Student: The target is the crossover junction endodeoxyribonuclease RuvC from Actinomycetota: MFVLGVDPGLTRCGYCVLRVSRHKTEAVALGVLRTDPASAIPVRLAELWADIRQLLNEFSPQAVAIERVLFQTNVRTAMSVAQASGIVMAEAASRGIDVVEYSPNQVKDAVAGYGGADKEQVQQMVQVLLKLDEPPRPADAADAAAIALTHVAFTAGLQFASVRGTST

The starting nanobody is: DVQLVESGGGLVQAGGSLRLSCAASGFIPNILWTYWGRQAPGKGREWVSGIHIVFNVPAYASSVKGRFTISRDNAKNTLYLQMNNLKPEDTALYYCARITGYGDDPIRYWGQGTQVTVSS

Structure prediction before any mutation:
Amino acid sequence: MFVLGVDPGLTRCGYCVLRVSRHKTEAVALGVLRTDPASAIPVRLAELWADIRQLLNEFSPQAVAIERVLFQTNVRTAMSVAQASGIVMAEAASRGIDVVEYSPNQVKDAVAGYGGADKEQVQQMVQVLLKLDEPPRPADAADAAAIALTHVAFTAGLQFASVRGTST
Amino acid sequence: DVQLVESGGGLVQAGGSLRLSCAASGFIPNILWTYWGRQAPGKGREWVSGIHIVFNVPAYASSVKGRFTISRDNAKNTLYLQMNNLKPEDTALYYCARITGYGDDPIRYWGQGTQVTVSS
Repeated sequence: MFVLGVDPGLTRCGYCVLRVSRHKTEAVALGVLRTDPASAIPVRLAELWADIRQLLNEFSPQAVAIERVLFQTNVRTAMSVAQASGIVMAEAASRGIDVVEYSPNQVKDAVAGYGGADKEQVQQMVQVLLKLDEPPRPADAADAAAIALTHVAFTAGLQFASVRGTST
Repeated sequence: DVQLVESGGGLVQAGGSLRLSCAASGFIPNILWTYWGRQAPGKGREWVSGIHIVFNVPAYASSVKGRFTISRDNAKNTLYLQMNNLKPEDTALYYCARITGYGDDPIRYWGQGTQVTVSS
């Protein structure tokens, strides 16, 4: 099954697609969706929406995990992140895909094992958990991978319970 | 009533080895991590090595990689840390911990720790 992790942003939107099986979790896509900063916000939202549709068409994930938008000191940045988050959630929900939001603390605890981890420590642990030769790049994609891993970690009992009894 | 009890600490010469054990009792649902941390006098807590329970992947801090080996025995509900080639800077109180993924506030369970002292 596939899980899509999203680190929302209007200019840079990180994504990671994980393939989850009984025996392993692997990253099959990592990247950043970008919009043209010279374009007006409605055009940039349309660009992001088109990219999200293409991503969902390609992988047909069973769930979309997205980082919860929290209050930020820069109102314009918070608003554009919320707009990007809304595009992703609306498109996934329109297809009947489960959408789950995770707080930054949930991501840190699930991936790094303590809530005081900084972003670099989380990104290094993504490399370890996915058994990658190098830390994933760019950082936005690594953050999206951490969000996807959080979903897998929090739902492991439910997912593998449904496939138990078919394994040898 | 959840308890984590560490053992196996002591005084050892530089270059020596110790094996730490952490016996867990009580039921803890939805465990994400089980790990060892340490705290040297006058310093903050340092994450040393852990096993991610969901992905079944061991991880190590750079300061101990290649010298320490983490393992577990699920039947005994026990976490181990094999420490080889010990250095004086490894001197610390070593504690084990478990983290759950329940709700928005993950629950952390800690042992009281076992002292490791490495003499030069």

How does it sit?

Tutor: All structures and binding changes here are computational predictions, not measurements. Numbering is sequential along each chain, without an antibody scheme.

The binder covers a mostly helical site. Its CDR1 residue W33 lies against target V111, A112, G113 and M125. In CDR2, F55 meets a hydrophobic patch around target L149, and in CDR3, R108 forms a salt bridge with target D109. Replacements are always in the binder, and each trial builds on the best design so far, the template.

Student: The first trial is I99→L in CDR3, where isoleucine touches target G113. What happens?

Tutor: Predicted affinity rises, and L99 enters the template. Leucine keeps that contact and adds target D109, so its different branching may fit better.

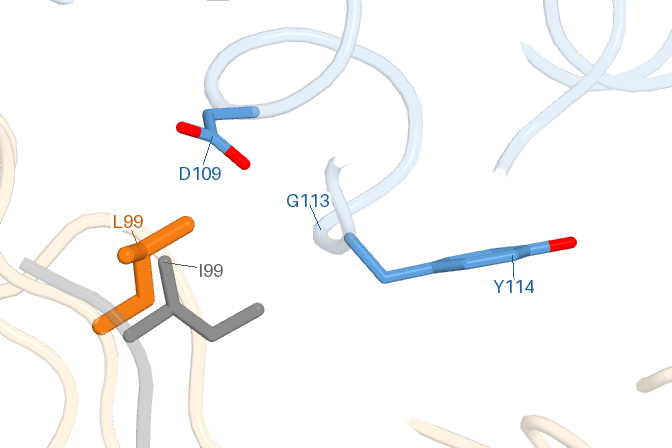
I99→L beside target D109, G113 and Y114, with the old side chain gray, the new orange and target residues blue. Here and below, any dashes link polar atoms that lie close in one sampled model; the discussion ignores those that don't recur across predictions.

Student: What about Y35→F with P106→A? Y35 grazes target G113, and P106 rests against target D109.

Tutor: Predicted binding is reduced, so the template stands. Neither new residue holds a steady target contact. Losing either the hydroxyl or the proline ring could be responsible.

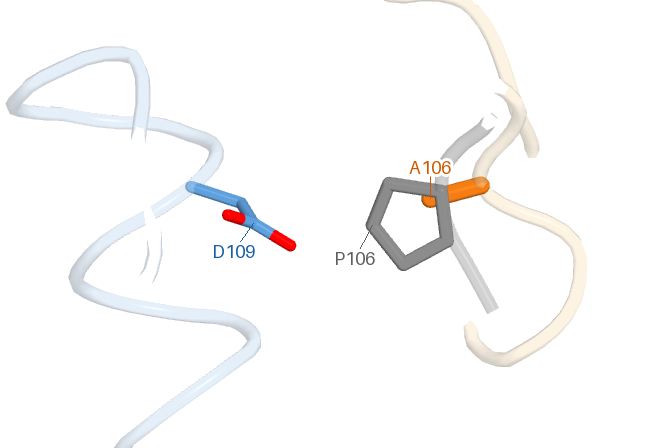
P106→A near target D109.

Student: And F55→M? The ring contacts target T25, L129, L149, V152 and A153.

Tutor: Predicted affinity falls sharply, and the binder cannot be placed reliably. Flexible methionine is probably a poor substitute for a broad, rigid ring on this patch.

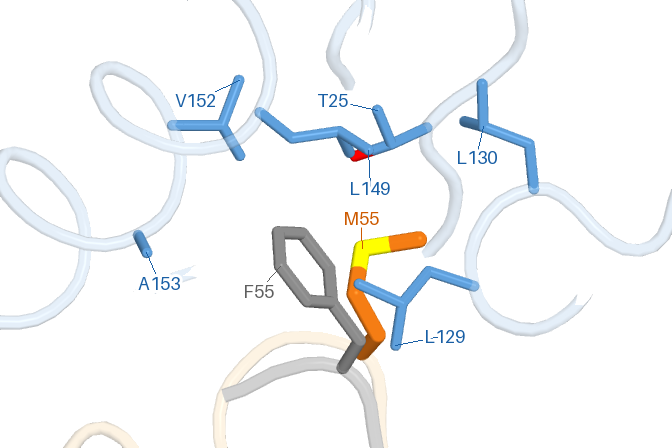
F55→M among target T25, L129, L149 and V152.

Student: Next come L32→I and V57→T. L32 touches target A153 and F154, while V57 touches target V128 and L129.

Tutor: Predicted binding is stronger, and both are kept. T57 retains valine's contacts and hydrogen-bonds to target K131. I32 keeps only F154, and binder L99 loses target G113. Threonine's hydroxyl on a valine-like shape plausibly helps, though neither replacement is tested alone.

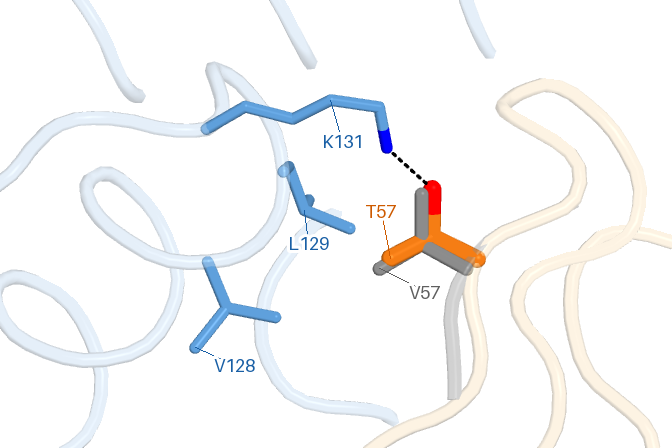
V57→T beside target V128, L129 and K131.

Student: How does F55→L fare, where the ring meets target T25, L129, L149 and V152?

Tutor: It gives weaker predicted binding. Leucine holds T25 and L129 but loses L149 and V152, with other contacts shifting elsewhere. It seems too short to span the patch.

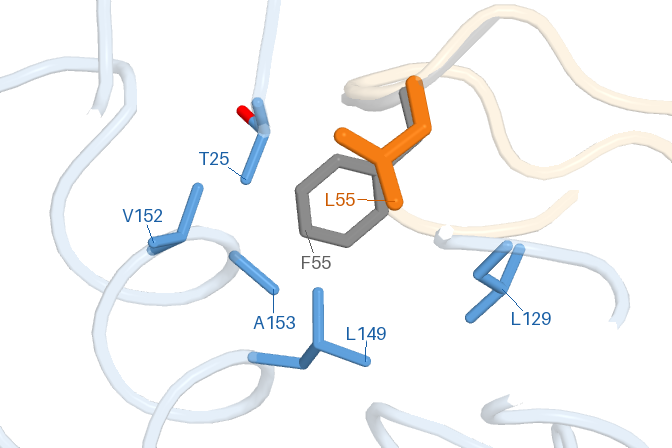
F55→L among target T25, L129, L149 and V152.

Student: Consider I32→M with W33→G. I32 touches target F154. W33 hydrogen-bonds to the backbone of target A110 and covers V111 to G113 and M125.

Tutor: Predicted binding is greatly reduced, with no dependable arrangement of the complex. Removing tryptophan's ring and hydrogen-bond donor is the likely cause, although methionine may contribute.

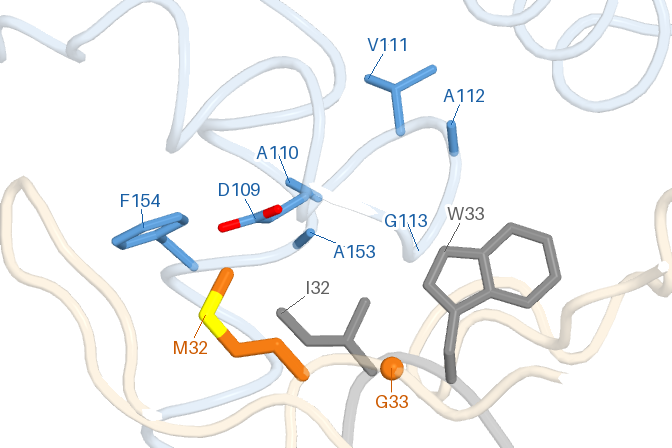
I32→M and W33→G near target A110, V111 and F154.

Student: What of L99→K with P106→K? L99 contacts target D109, which P106 now only brushes.

Tutor: Predicted affinity falls steeply, and the binder's position becomes uncertain. Despite the acidic neighbor, two lysines may be costly to bury or may repel binder R108.

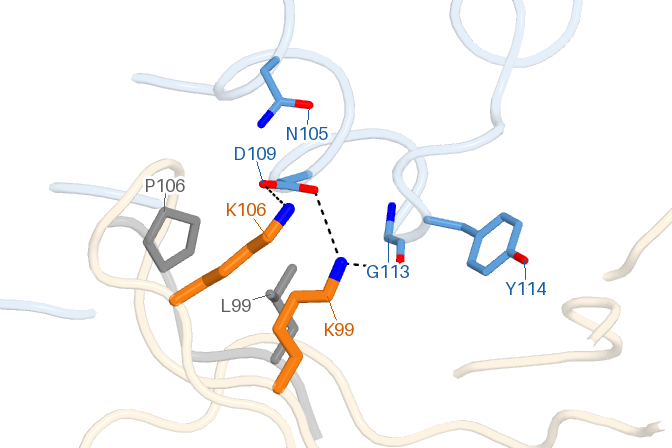
L99→K and P106→K around target D109 and G113.

Student: Then H52→P with L99→G? H52 hydrogen-bonds to the backbone of target A110 and touches L129, while L99 meets target D109.

Tutor: Predicted binding is much weaker, and no trustworthy placement emerges. Proline cannot donate that hydrogen bond and glycine has no side chain to pack, so either could undermine the fit.

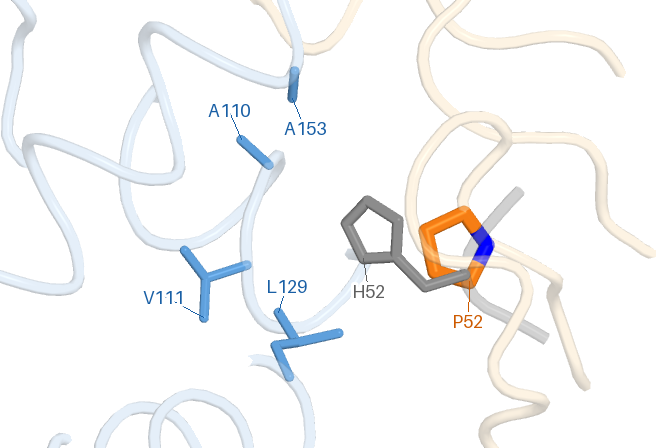
H52→P near target A110, V111 and L129.

Student: How about Y35→K with L99→T? Y35 skims target G113, and L99 leans on target D109.

Tutor: There is a large fall in predicted affinity, without a reliable structure to inspect. A charge and a smaller polar group may disturb packing beneath the binder's loops.

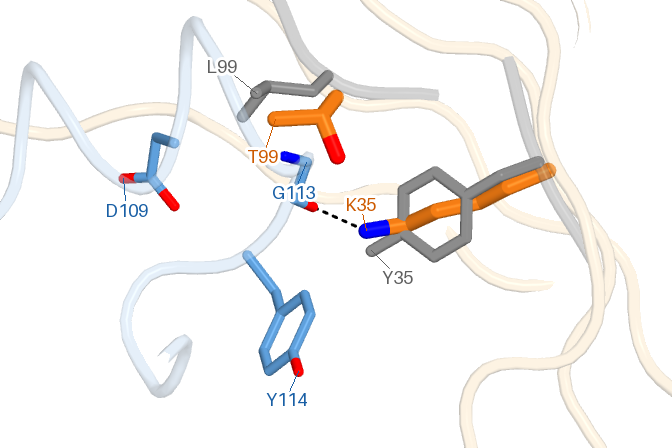
Y35→K and L99→T near target D109, G113 and Y114.

Student: Next is G101→D with R108→T. G101 has no stable partner. R108 pairs with target D109 and hydrogen-bonds to the backbone of target G113.

Tutor: Predicted binding is reduced. D101 reaches target F154, but T108 loses both arginine interactions, and binder Y102 leaves target L158. The missing salt bridge is a plausible cause, though not an isolated one.

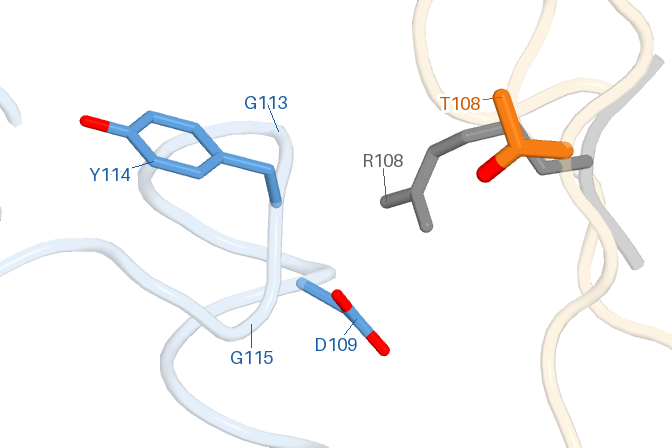
R108→T beside target D109 and G113.

Student: And G101→V with D104→N? G101 still lacks a partner, and D104 lightly touches target Q106.

Tutor: Predicted binding is improved, and the template takes both. V101 and N104 contact target F154, and N104 makes a backbone hydrogen bond to target Q106. These gains may outweigh binder Y102 again leaving target L158.

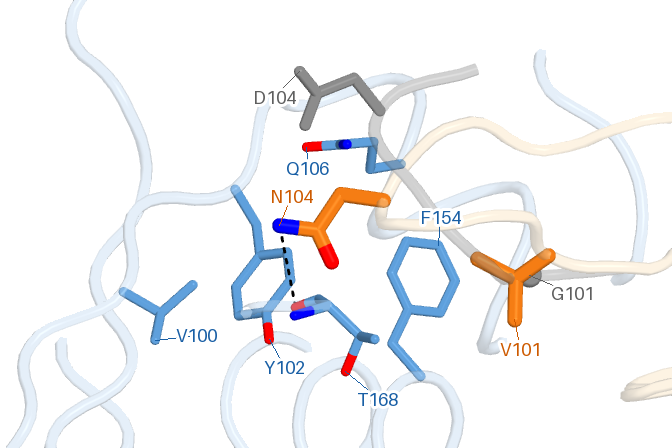
G101→V and D104→N near target Q106 and F154.

Student: What does V101→S do, given valine's contact with target F154?

Tutor: Predicted affinity falls. Serine still touches F154, which suggests that the nature of the contact matters: nonpolar valine probably suits the aromatic ring better.

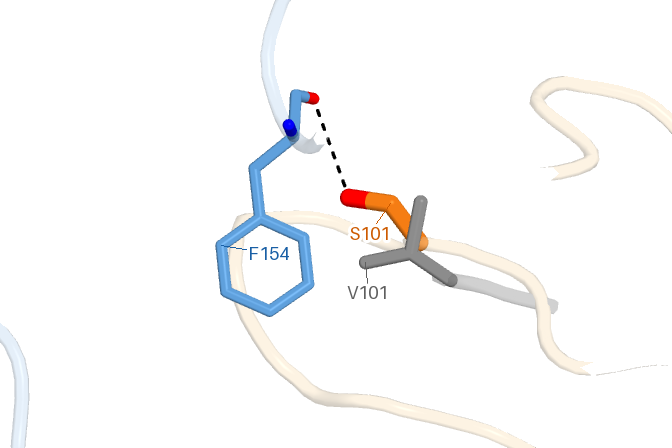
V101→S beside target F154.

Student: And L99→H, where leucine sits against target D109?

Tutor: Predicted binding is far weaker. Histidine only grazes target D109 and G113, and binder R108 loses its hydrogen bond to G113. The polar ring may fit poorly and unsettle the arginine.

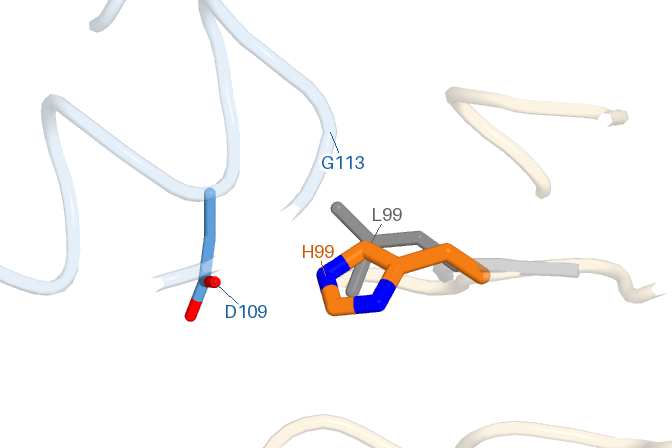
L99→H near target D109 and G113.

Student: Now P106→A with R108→N. Both old residues contact target D109, and R108 also bonds to the backbone of target G113.

Tutor: This pair reduces predicted binding. A106 keeps D109, but N108 has no lasting contact. Binder I32 and L99 gain target A110 and G113 respectively, apparently too little to compensate. Suspicion again falls on losing arginine.

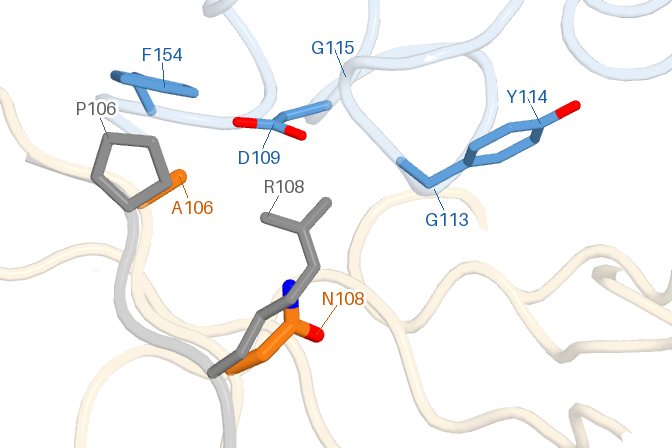
P106→A and R108→N near target D109, G113 and F154.

Student: What about T100→A with P106→L? T100 makes no consistent target contact, and P106 touches target D109.

Tutor: Predicted affinity rises, and both carry forward. L106 spans target D109 and F154, while binder I32 trades F154 for target A110. Leucine's reach may explain the gain, but A100, though it has no steady partner, could influence loop shape.

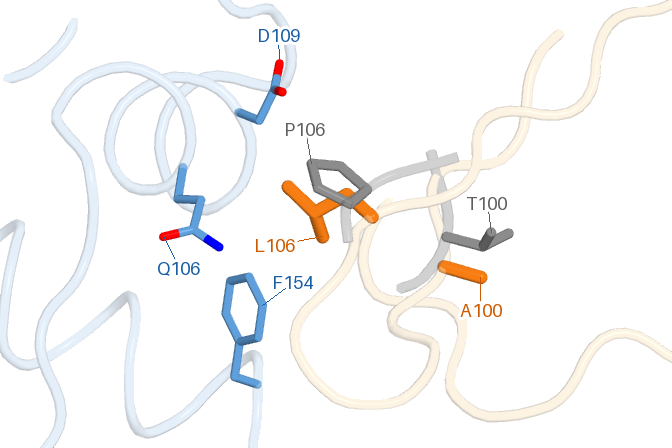
T100→A and P106→L near target Q106, D109 and F154.

Student: Then I32→N with Y35→V? I32 now touches target A110 and A153, and Y35 brushes target G113.

Tutor: Predicted binding is sharply reduced. N32 contacts target A153 and hydrogen-bonds to its backbone but loses A110, and V35 has no steady partner. Binder L99 and L106 gain contacts, while R108 loses its G113 bond. The new hydrogen bond may not repay burying a polar amide, and losing tyrosine could also hurt.

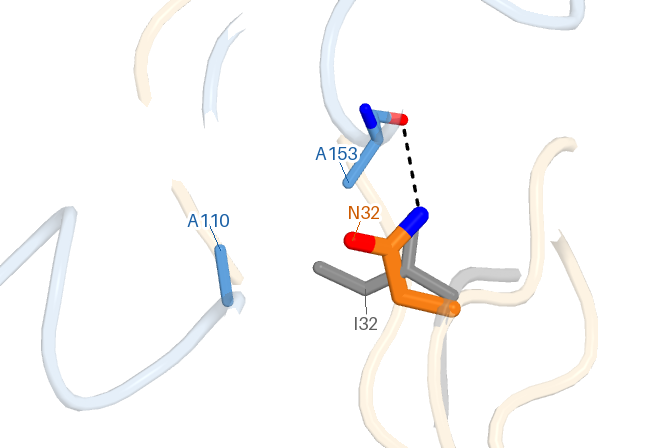
I32→N beside target A110 and A153.

Student: And I32→Y alone, from the same contacts with target A110 and A153?

Tutor: Predicted affinity falls a long way, leaving no credible placement. Tyrosine is probably too bulky for the space beside these alanines.

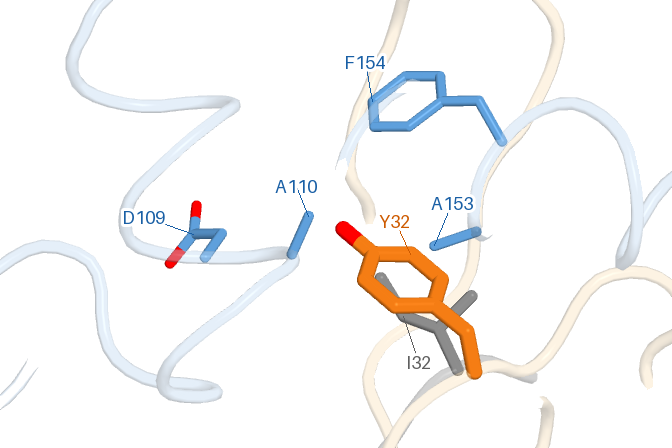
I32→Y near target A110, A153 and F154.

Student: What happens with W33→P and F55→L? W33 bonds to the backbones of target D109 and A110 and covers V111 to G113 and M125. F55 meets target T25, L129, L149 and V152.

Tutor: Predicted binding is much weaker, and the complex has no settled geometry. F55→L alone costs less on an earlier template, so losing tryptophan for proline probably adds damage.

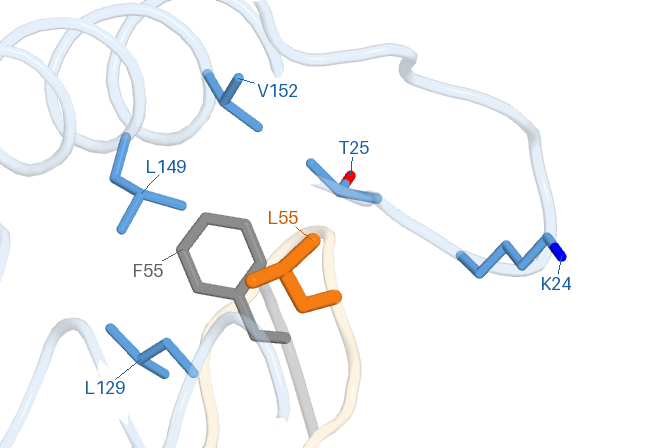
F55→L among target T25, L129, L149 and V152.

Student: Which design is best overall?

Tutor: The template carrying L32→I, V57→T, I99→L, T100→A, G101→V, D104→N and P106→L. Its predicted binding is far stronger than the starting design's, and its interface is modelled with confidence. Its sequence is: DVQLVESGGGLVQAGGSLRLSCAASGFIPNIIWTYWGRQAPGKGREWVSGIHIVFNTPAYASSVKGRFTISRDNAKNTLYLQMNNLKPEDTALYYCARLAVYGNDLIRYWGQGTQVTVSS

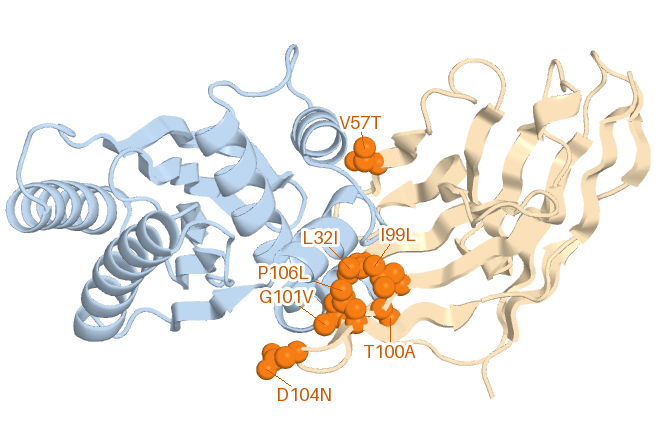
The final complex, with the target pale blue, the binder pale orange and side chains that differ from the start as orange spheres.

Student: So what does this target want from a binder?

Tutor: The predictions favor aromatic anchors: W33 along target D109 to G113, and F55 reaching target L149 and V152. Around them, they favor aliphatic side chains, with I32 beside target A110 and A153, L99 against target D109, and V101 and L106 on target F154.

Polar groups appear to suit places where they have a partner: H52 with the backbone of target A110, T57 with target K131, N104 with target Q106 through a backbone bond, and R108 with target D109. That evidence comes from paired replacements, so it is less certain.

The predictions argue against shrinking the anchors, removing R108, putting a bulky ring at binder position 32, or placing polar or charged side chains at the aliphatic positions, even beside an acidic target residue.